Mutational analysis of a minibinder against a streptococcal PepSY domain-containing protein

The target was a PepSY domain-containing protein from Streptococcus.

Target sequence: MKKTFTSTLVLLSALILTACSEGNTGKSISEDKATDIALKDAKLSKKEVSNFQIKSDKEDGKATYEIDFDTDKKEYDYTVNAKTGKIIEKSTDSKGLSGAKDLTKDSISQDKAKSIVLKDANVKEADTSMMSIEKDMDGTTSTYEVAFTANNKEYEYTVNAKTGEIMEKSTEN

Starting binder sequence: RTRVFVLEANSSKHTDEQLERFVERVAERHVPRFRSPEYGRRFLRFLDRFARRVRERGIVRMTYEVNE

Predicted starting complex, target first:
Amino acid sequence: MKKTFTSTLVLLSALILTACSEGNTGKSISEDKATDIALKDAKLSKKEVSNFQIKSDKEDGKATYEIDFDTDKKEYDYTVNAKTGKIIEKSTDSKGLSGAKDLTKDSISQDKAKSIVLKDANVKEADTSMMSIEKDMDGTTSTYEVAFTANNKEYEYTVNAKTGEIMEKSTEN
Amino acid sequence: RTRVFVLEANSSKHTDEQLERFVERVAERHVPRFRSPEYGRRFLRFLDRFARRVRERGIVRMTYEVNE
């Protein structure tokens, strides 16, 4: 028989007063716990969000929670592993021209990388139509992979995220 | 391993065909670099959502973060 997960107490209290027994489930964390995980990651409280929705799903043999919610500025989507609480993936969609999430801790900014590649290509930002910027947060050599379209051409750049050096580039009609 | 993507588009400046080509090139560049086909499929679903929102909304800025 399956038990619902409940929040557990901090072990340091040393008083497991039955009051906080968790679902001893080995199965899935509770929806409330998955919600707390997603909101904490987004740095939001429940009262700051709207259009909240959560559902259970199963993908590739994994039980997941699919969690969606909005703020005035963004729409958020989370996929959380229902057994471990790991955030498998998340996405945002900005409701207008809000600022980008900070992708850098000890690197040049995303905006700086964009500026570098556009200057090298002699392309004004207003003339770009589509752009993709990717950074691997865990790589030994941190790079920005930038692709964009402008003037019916496709540009690809690899930029050293620490120095701004253009390491590779290509253009295709 | 955590990878973060930012995708932007302004539909007033491209055709649907150019959007599809761009999305295909982004997929070709990045899908092989995921550790498993599962994460490649998740990324492809994100790209499909991006393309749909570009067609529906015109100006789009989306982020995607995946933890392998």
């Amino acid at each position: 028989m399956k038990k619902t997960f409940t929040s557990t107490l901090v072990l340091l209290s040393a008083l497991i007063l039955t009051a906080c027994s968790e679902g001893n489930t080995g199965k899935s964390i509770s929806e409330d716990k998955a919600t707390d995980i997603a909101l904490k990651d987004a740095k939001l409280s429940k009262k700051e969000v709207s259009n909240f929705q959560i559902k259970s799903d199963k993908e590739d043999g994994k039980a997941t929670y699919e969690i969606d919610f909005d703020t005035d500025k963004k729409e958020y989507d989370y996929t959380v592993n229902a057994k471990t609480g790991k955030i498998i993936e998340k996405s945002t969609d900005s409701k207008g021209l809000s600022g980008a999430k900070d992708l850098t801790k000890d690197s040049i900014s995303q905006d700086k990388a964009k500026s570098i590649v556009l200057k090298d290509a002699n392309v004004k930002e207003a003339d770009t139509s589509m752009m993709s910027i990717e950074k691997d947060m865990d790589g030994t050599t941190s790079t920005y992979e930038v692709a964009f379209t402008a003037n019916n051409k496709e540009y690809e750049y690899t930029v050293n995220a620490k120095t701004g050096e253009i390491m590779e580039k290509s253009t295709e009609n | 391993r955590t990878r973060v993507f930012v995708l932007e588009a302004n539909s007033s400046k491209h055709t649907d065909e150019q959007l599809e080509r761009f999305v295909e090139r982004v997929a070709e560049r990045h899908v092989p670099r995921f550790r498993s086909p599962e994460y490649g499929r998740r990324f492809l679903r994100f790209l499909d959502r991006f393309a749909r929102r570009v067609r529906e909304r015109g100006i789009v800025r989306m982020t995607y973060e995946v933890n392998e």

All structures and effects on binding were computed predictions, not measurements.

The design p.Arg33Lys + p.Glu38Lys was predicted to bind worse than the starting binder, which remained the baseline. In the binder's second helix, Glu38 had formed a salt bridge with target Lys62 while lying near the like-charged Asp60. Lysine packed against Asp60 but put a positive charge beside Lys62, plausibly a poor exchange. Binder position 33 only grazed the target with either side chain.

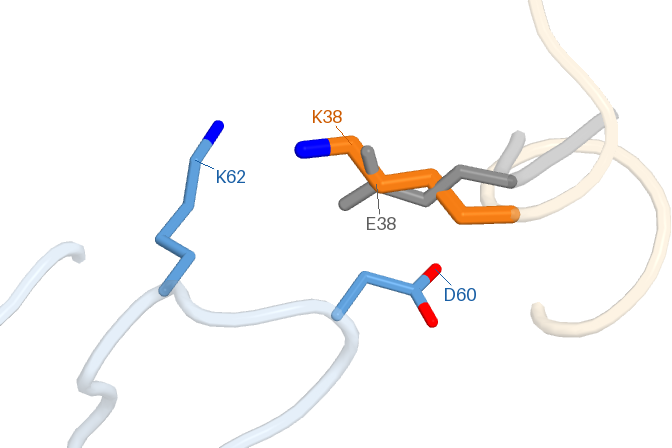
Close-up of p.Glu38Lys with target Asp60 and Lys62, showing the old side chain in gray, the new one in orange and target residues in blue. Only one of the repeated predictions is pictured each time, with dashes for its possible hydrogen bonds; only those that persist from model to model count as bonds in the text.

With p.Asn10Asp + p.Thr63Glu, predicted affinity was essentially unchanged, and the baseline stood. Position 10, in the binder's first strand, kept its backbone hydrogen bond to target Ser129. In the second strand, Glu63 gave up threonine's side-chain hydrogen bonds to target Thr92 but preserved the backbone pairing, suggesting that the hydroxyl was dispensable.

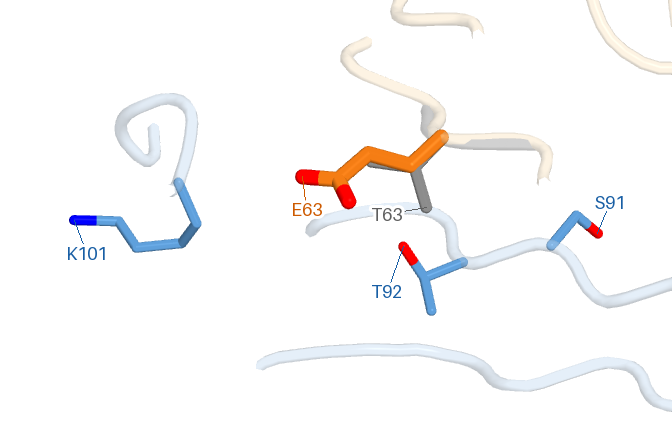
The p.Thr63Glu site with target Ser91, Thr92 and Lys101.

The design p.Leu19Phe + p.Arg29Tyr came out level with the baseline in the prediction and was not adopted. Both mutations lay in the binder's first helix, where Phe19 rested against target Met130 as leucine had. Tyr29 only brushed target Glu145, losing arginine's salt bridges to Glu145 and Glu156 and its hydrogen bond to Thr158. Either these mattered little or other changes compensated, such as a new salt bridge from binder Arg61 to target Asp111.

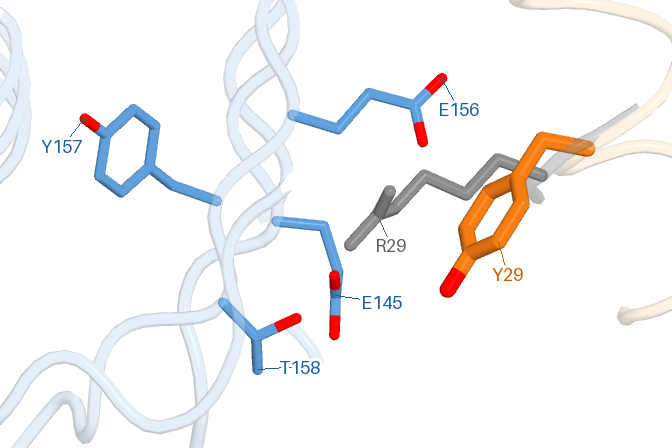
The p.Arg29Tyr site with target Glu145, Glu156, Tyr157 and Thr158.

For p.Asn10Asp + p.Asp16Glu, predicted affinity increased, and this design became the baseline. Binder Asp10 made the same backbone hydrogen bond to target Ser129 as asparagine, and position 16, in the first helix, had no stable target contact before or after. The only gain was distant packing of binder Arg1 against target Asp138, so the contacts did not readily explain the improvement.

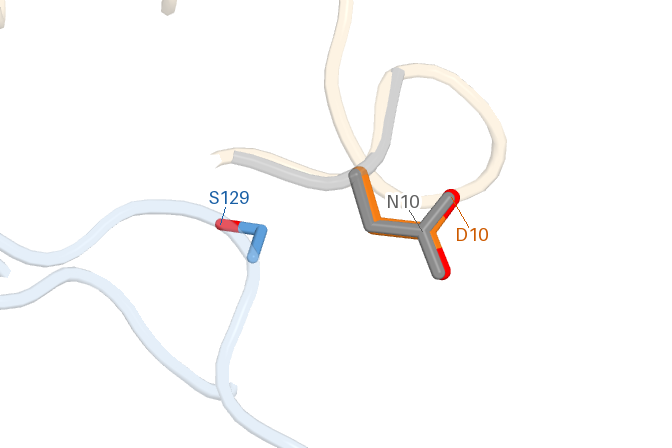
The p.Asn10Asp site with target Ser129.

Introducing p.Lys13Asn + p.His14Phe decreased predicted affinity, and neither mutation was kept. In the loop after the binder's first strand, Lys13 had hydrogen-bonded to the backbone of target Ala126, whereas the shorter asparagine bonded to that of Thr128. Phe14 lay against target Ser129 and Met130, like histidine. Binder Phe22 lost its packing against target Ala147 and Thr149, so the altered loop may have unsettled the adjoining helix.

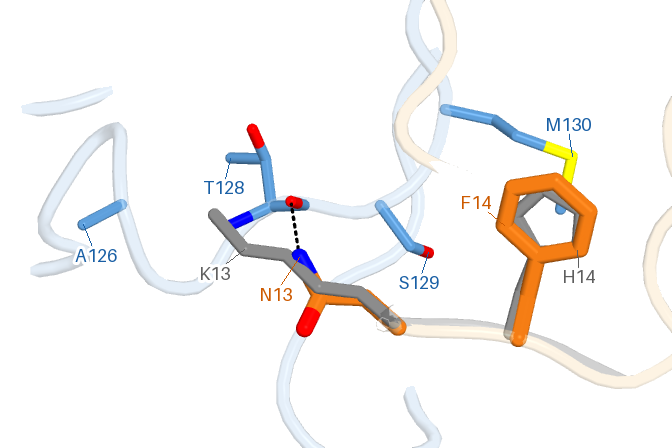
The p.Lys13Asn + p.His14Phe sites with target Ala126, Thr128, Ser129 and Met130.

The design p.Lys13Tyr + p.Val66Tyr came out far behind the baseline in the prediction. Binder Tyr13 still met target Ser129 but lacked lysine's hydrogen bond to Ala126. In the second strand, Val66 had packed against target Glu89, whereas tyrosine merely skimmed Ile88. Binder Arg42 also lost its packing with target Ile88, and Phe22 with Ala147 and Thr149. A bulky ring probably fitted poorly at one or both sites.

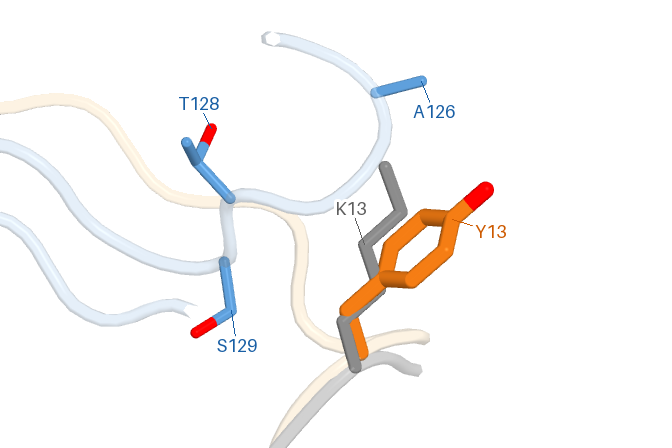
The p.Lys13Tyr site with target Ala126, Thr128 and Ser129.

A binder carrying p.Ala9Pro + p.Val66Ala was predicted to bind worse and was set aside. Pro9 sat more closely against target Met130 than alanine had, but binder Asp10 lost its backbone hydrogen bond to target Ser129, and Lys13 and His14 no longer packed there. Proline restricts the backbone and may have distorted the end of the strand. The small binder Ala66 also lost most of valine's contact with target Glu89.

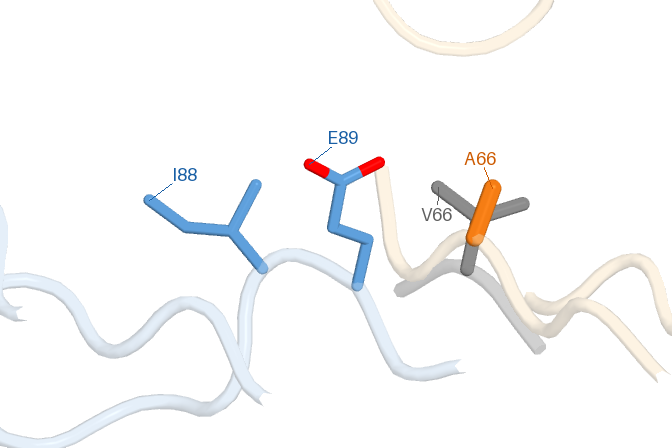
The p.Val66Ala site with target Ile88 and Glu89.

The design p.Arg61Leu + p.Thr63Glu came out ahead in the prediction and became the baseline. Binder position 61, in the second strand, retained its backbone pairing with target Ser94, while its packing moved from Gly99 and Ala100 to Ser94 and Ser98. Glu63 again kept only the backbone pairing with target Thr92. Because p.Thr63Glu had earlier been part of a neutral design, the compact, uncharged leucine was the likelier contributor, although it was not tested alone.

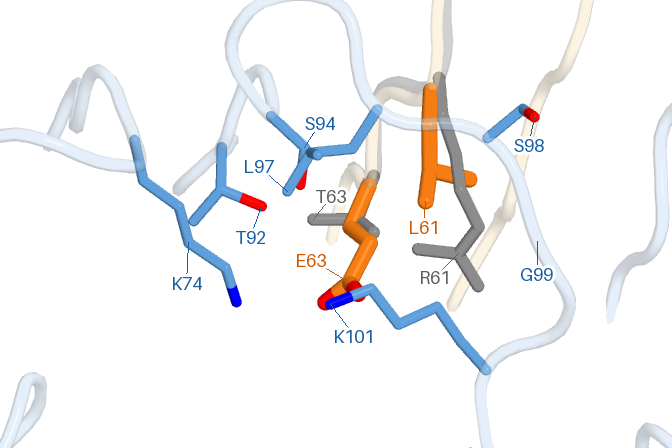
The p.Arg61Leu + p.Thr63Glu sites with target Lys74, Thr92, Ser94, Leu97, Ser98, Gly99 and Lys101.

With p.Val60Arg + p.Leu61Gln, predicted affinity decreased, leaving the baseline in place. Binder Val60 had scarcely reached target Asp93, whereas arginine formed a salt bridge with it and a hydrogen bond to the Ser94 backbone. Gln61 exchanged leucine's packing for a hydrogen bond to target Ser98. Elsewhere, binder Thr2 lost its backbone pairing and packing with target Met137. The new polar contacts, which must compete with water, apparently did not repay these losses.

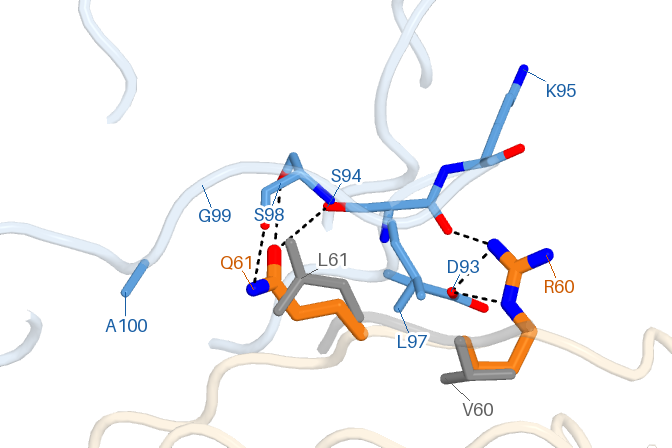
The p.Val60Arg + p.Leu61Gln sites with target residues including Asp93, Ser94, Leu97 and Ser98.

The mutations p.Leu19Trp + p.Arg57Lys left predicted affinity about the same and were not carried forward. Binder Trp19 packed against target Met130, as leucine and phenylalanine had, suggesting room for hydrophobic side chains of different sizes. In the second helix, Lys57 preserved arginine's salt bridge to target Asp93 but not the one to Glu75.

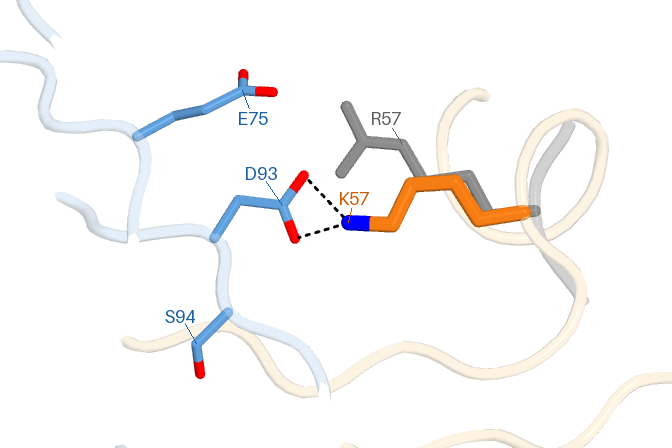
The p.Arg57Lys site with target Glu75, Asp93 and Ser94.

The design p.Ser11Ala + p.His14Ala was predicted to bind better and replaced the baseline. Binder loop position 11 had no persistent target contact as either residue, and Ala14 only lightly touched target Ser129 and Met130, where histidine had packed. No contact was gained that would explain the result. Alanine may have favored a suitable loop conformation, but the effects of the two mutations could not be separated.

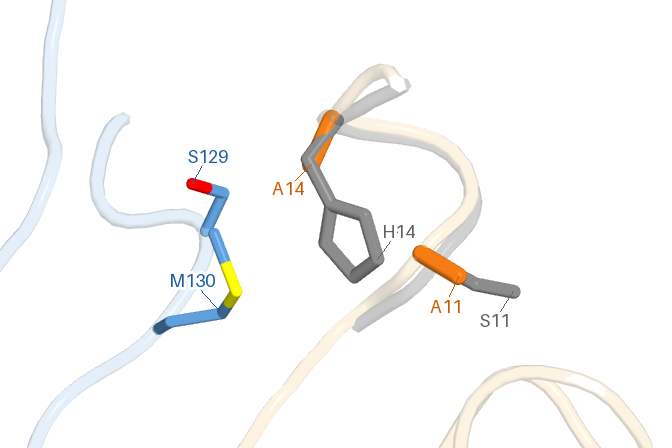
The p.Ser11Ala + p.His14Ala sites with target Ser129 and Met130.

For p.Leu7Glu + p.Glu63Leu, predicted affinity decreased sharply, and the design was dropped. The binder could not be placed reliably on the target, so its new contacts were unknown. In the baseline, binder Leu7 had packed against target Ser132 from the middle of the first strand, and Glu63 had paired with the backbone of target Thr92. A carboxylate at a packed strand position could be costly, though Leu63 might also have contributed.

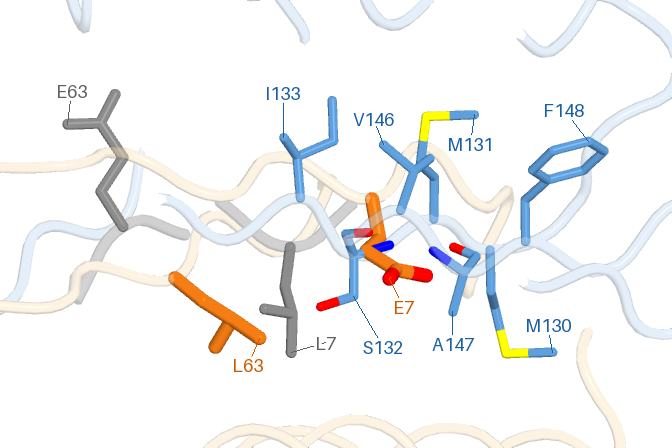
The p.Leu7Glu + p.Glu63Leu design laid onto the baseline pose, with target Met130 to Ile133 and Val146 to Phe148.

The combination p.Glu38Arg + p.Glu65Val was predicted to bind much worse than the baseline. In the binder's second strand, Val65 retained backbone pairing and packing with target Lys90 but could not form glutamate's salt bridge to it. Binder Arg38 replaced the salt bridge to target Lys62 with a like-charge contact, echoing the earlier lysine. Each mutation thus deprived a target lysine of an acidic partner, a plausible cause of the large decrease.

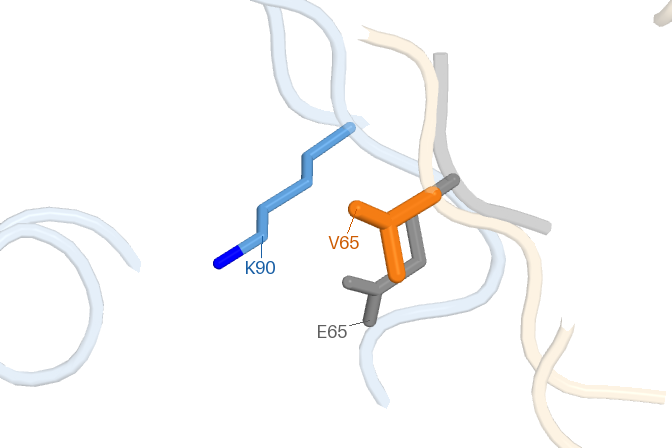
The p.Glu65Val site with target Lys90.

The design p.Leu61Arg + p.Glu63His fell far behind in the prediction and was not retained. Backbone pairing with target Ser94 and Thr92 survived, but binder Arg61 lost leucine's packing against target Ser94, Leu97 and Ser98 and lay near the positive Lys114. Binder Val4 also lost its packing with target Leu103. This was consistent with a preference for leucine at position 61, although His63 could have shared responsibility.

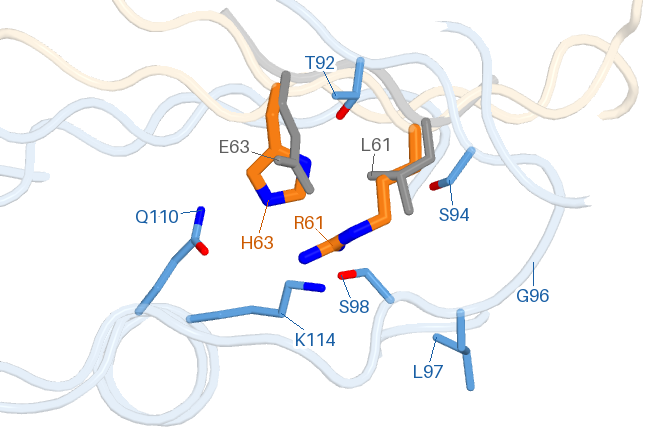
The p.Leu61Arg + p.Glu63His sites with target residues including Thr92, Ser94, Leu97, Ser98 and Lys114.

With p.His30Glu + p.Glu63Ala, the binder was predicted to bind worse, and the baseline held. In the binder's first helix, His30 had packed against target Glu134 and Glu145. Glutamate lost that packing and brought a negative charge close to Glu134, probably causing repulsion. Binder Ala63 kept the backbone pairing with target Thr92, so any cost there was not evident from its contacts.

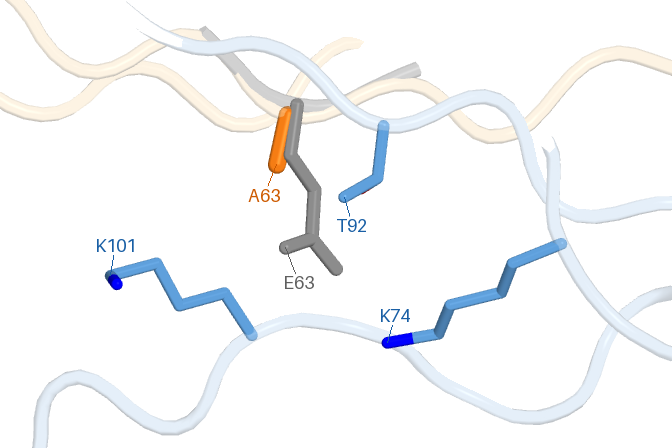
The p.Glu63Ala site with target Lys74, Thr92 and Lys101.

The best design overall carried p.Asn10Asp + p.Ser11Ala + p.His14Ala + p.Asp16Glu + p.Arg61Leu + p.Thr63Glu. It was predicted to bind far better than the starting binder, and its interface was modelled with confidence.

Final binder sequence: RTRVFVLEADASKATEEQLERFVERVAERHVPRFRSPEYGRRFLRFLDRFARRVRERGIVLMEYEVNE

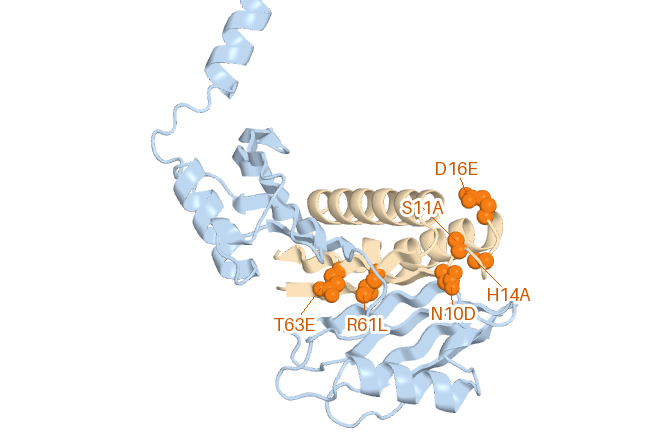
The whole final complex, with the target in pale blue, the binder in pale orange and side chains that differ from the start as orange spheres.

Taken together, the predictions favored a binder whose two strands paired with the target backbone: positions 2 to 10 along target Met137 to Ser129, and positions 61 to 67 along Ser94 to Ile88. Hydrophobic binder side chains accompanied this pairing, with Leu7 on target Ser132, Leu61 against Leu97 and Ser98, and Val66 on Glu89. Binder Phe22 and position 19 covered target Met130, with leucine, phenylalanine or tryptophan apparently acceptable at 19. The favored loop kept Lys13 and had alanine at 11 and 14, while position 63 appeared to suit glutamate or threonine.

The favored designs also matched the target's charges. Binder Glu8, Glu38 and Glu65 met target Lys114, Lys62 and Lys90, respectively, and arginines on both helices faced acidic patches, although Arg29 and Arg57 seemed replaceable. Because mutations came in pairs, individual preferences remained inferences. Within that limit, the predictions favored avoiding positive charge at binder positions 38 and 61, negative charge at 7 and 30, loss of the acid at 65, proline at 9, and side chains much larger or smaller than valine at 66.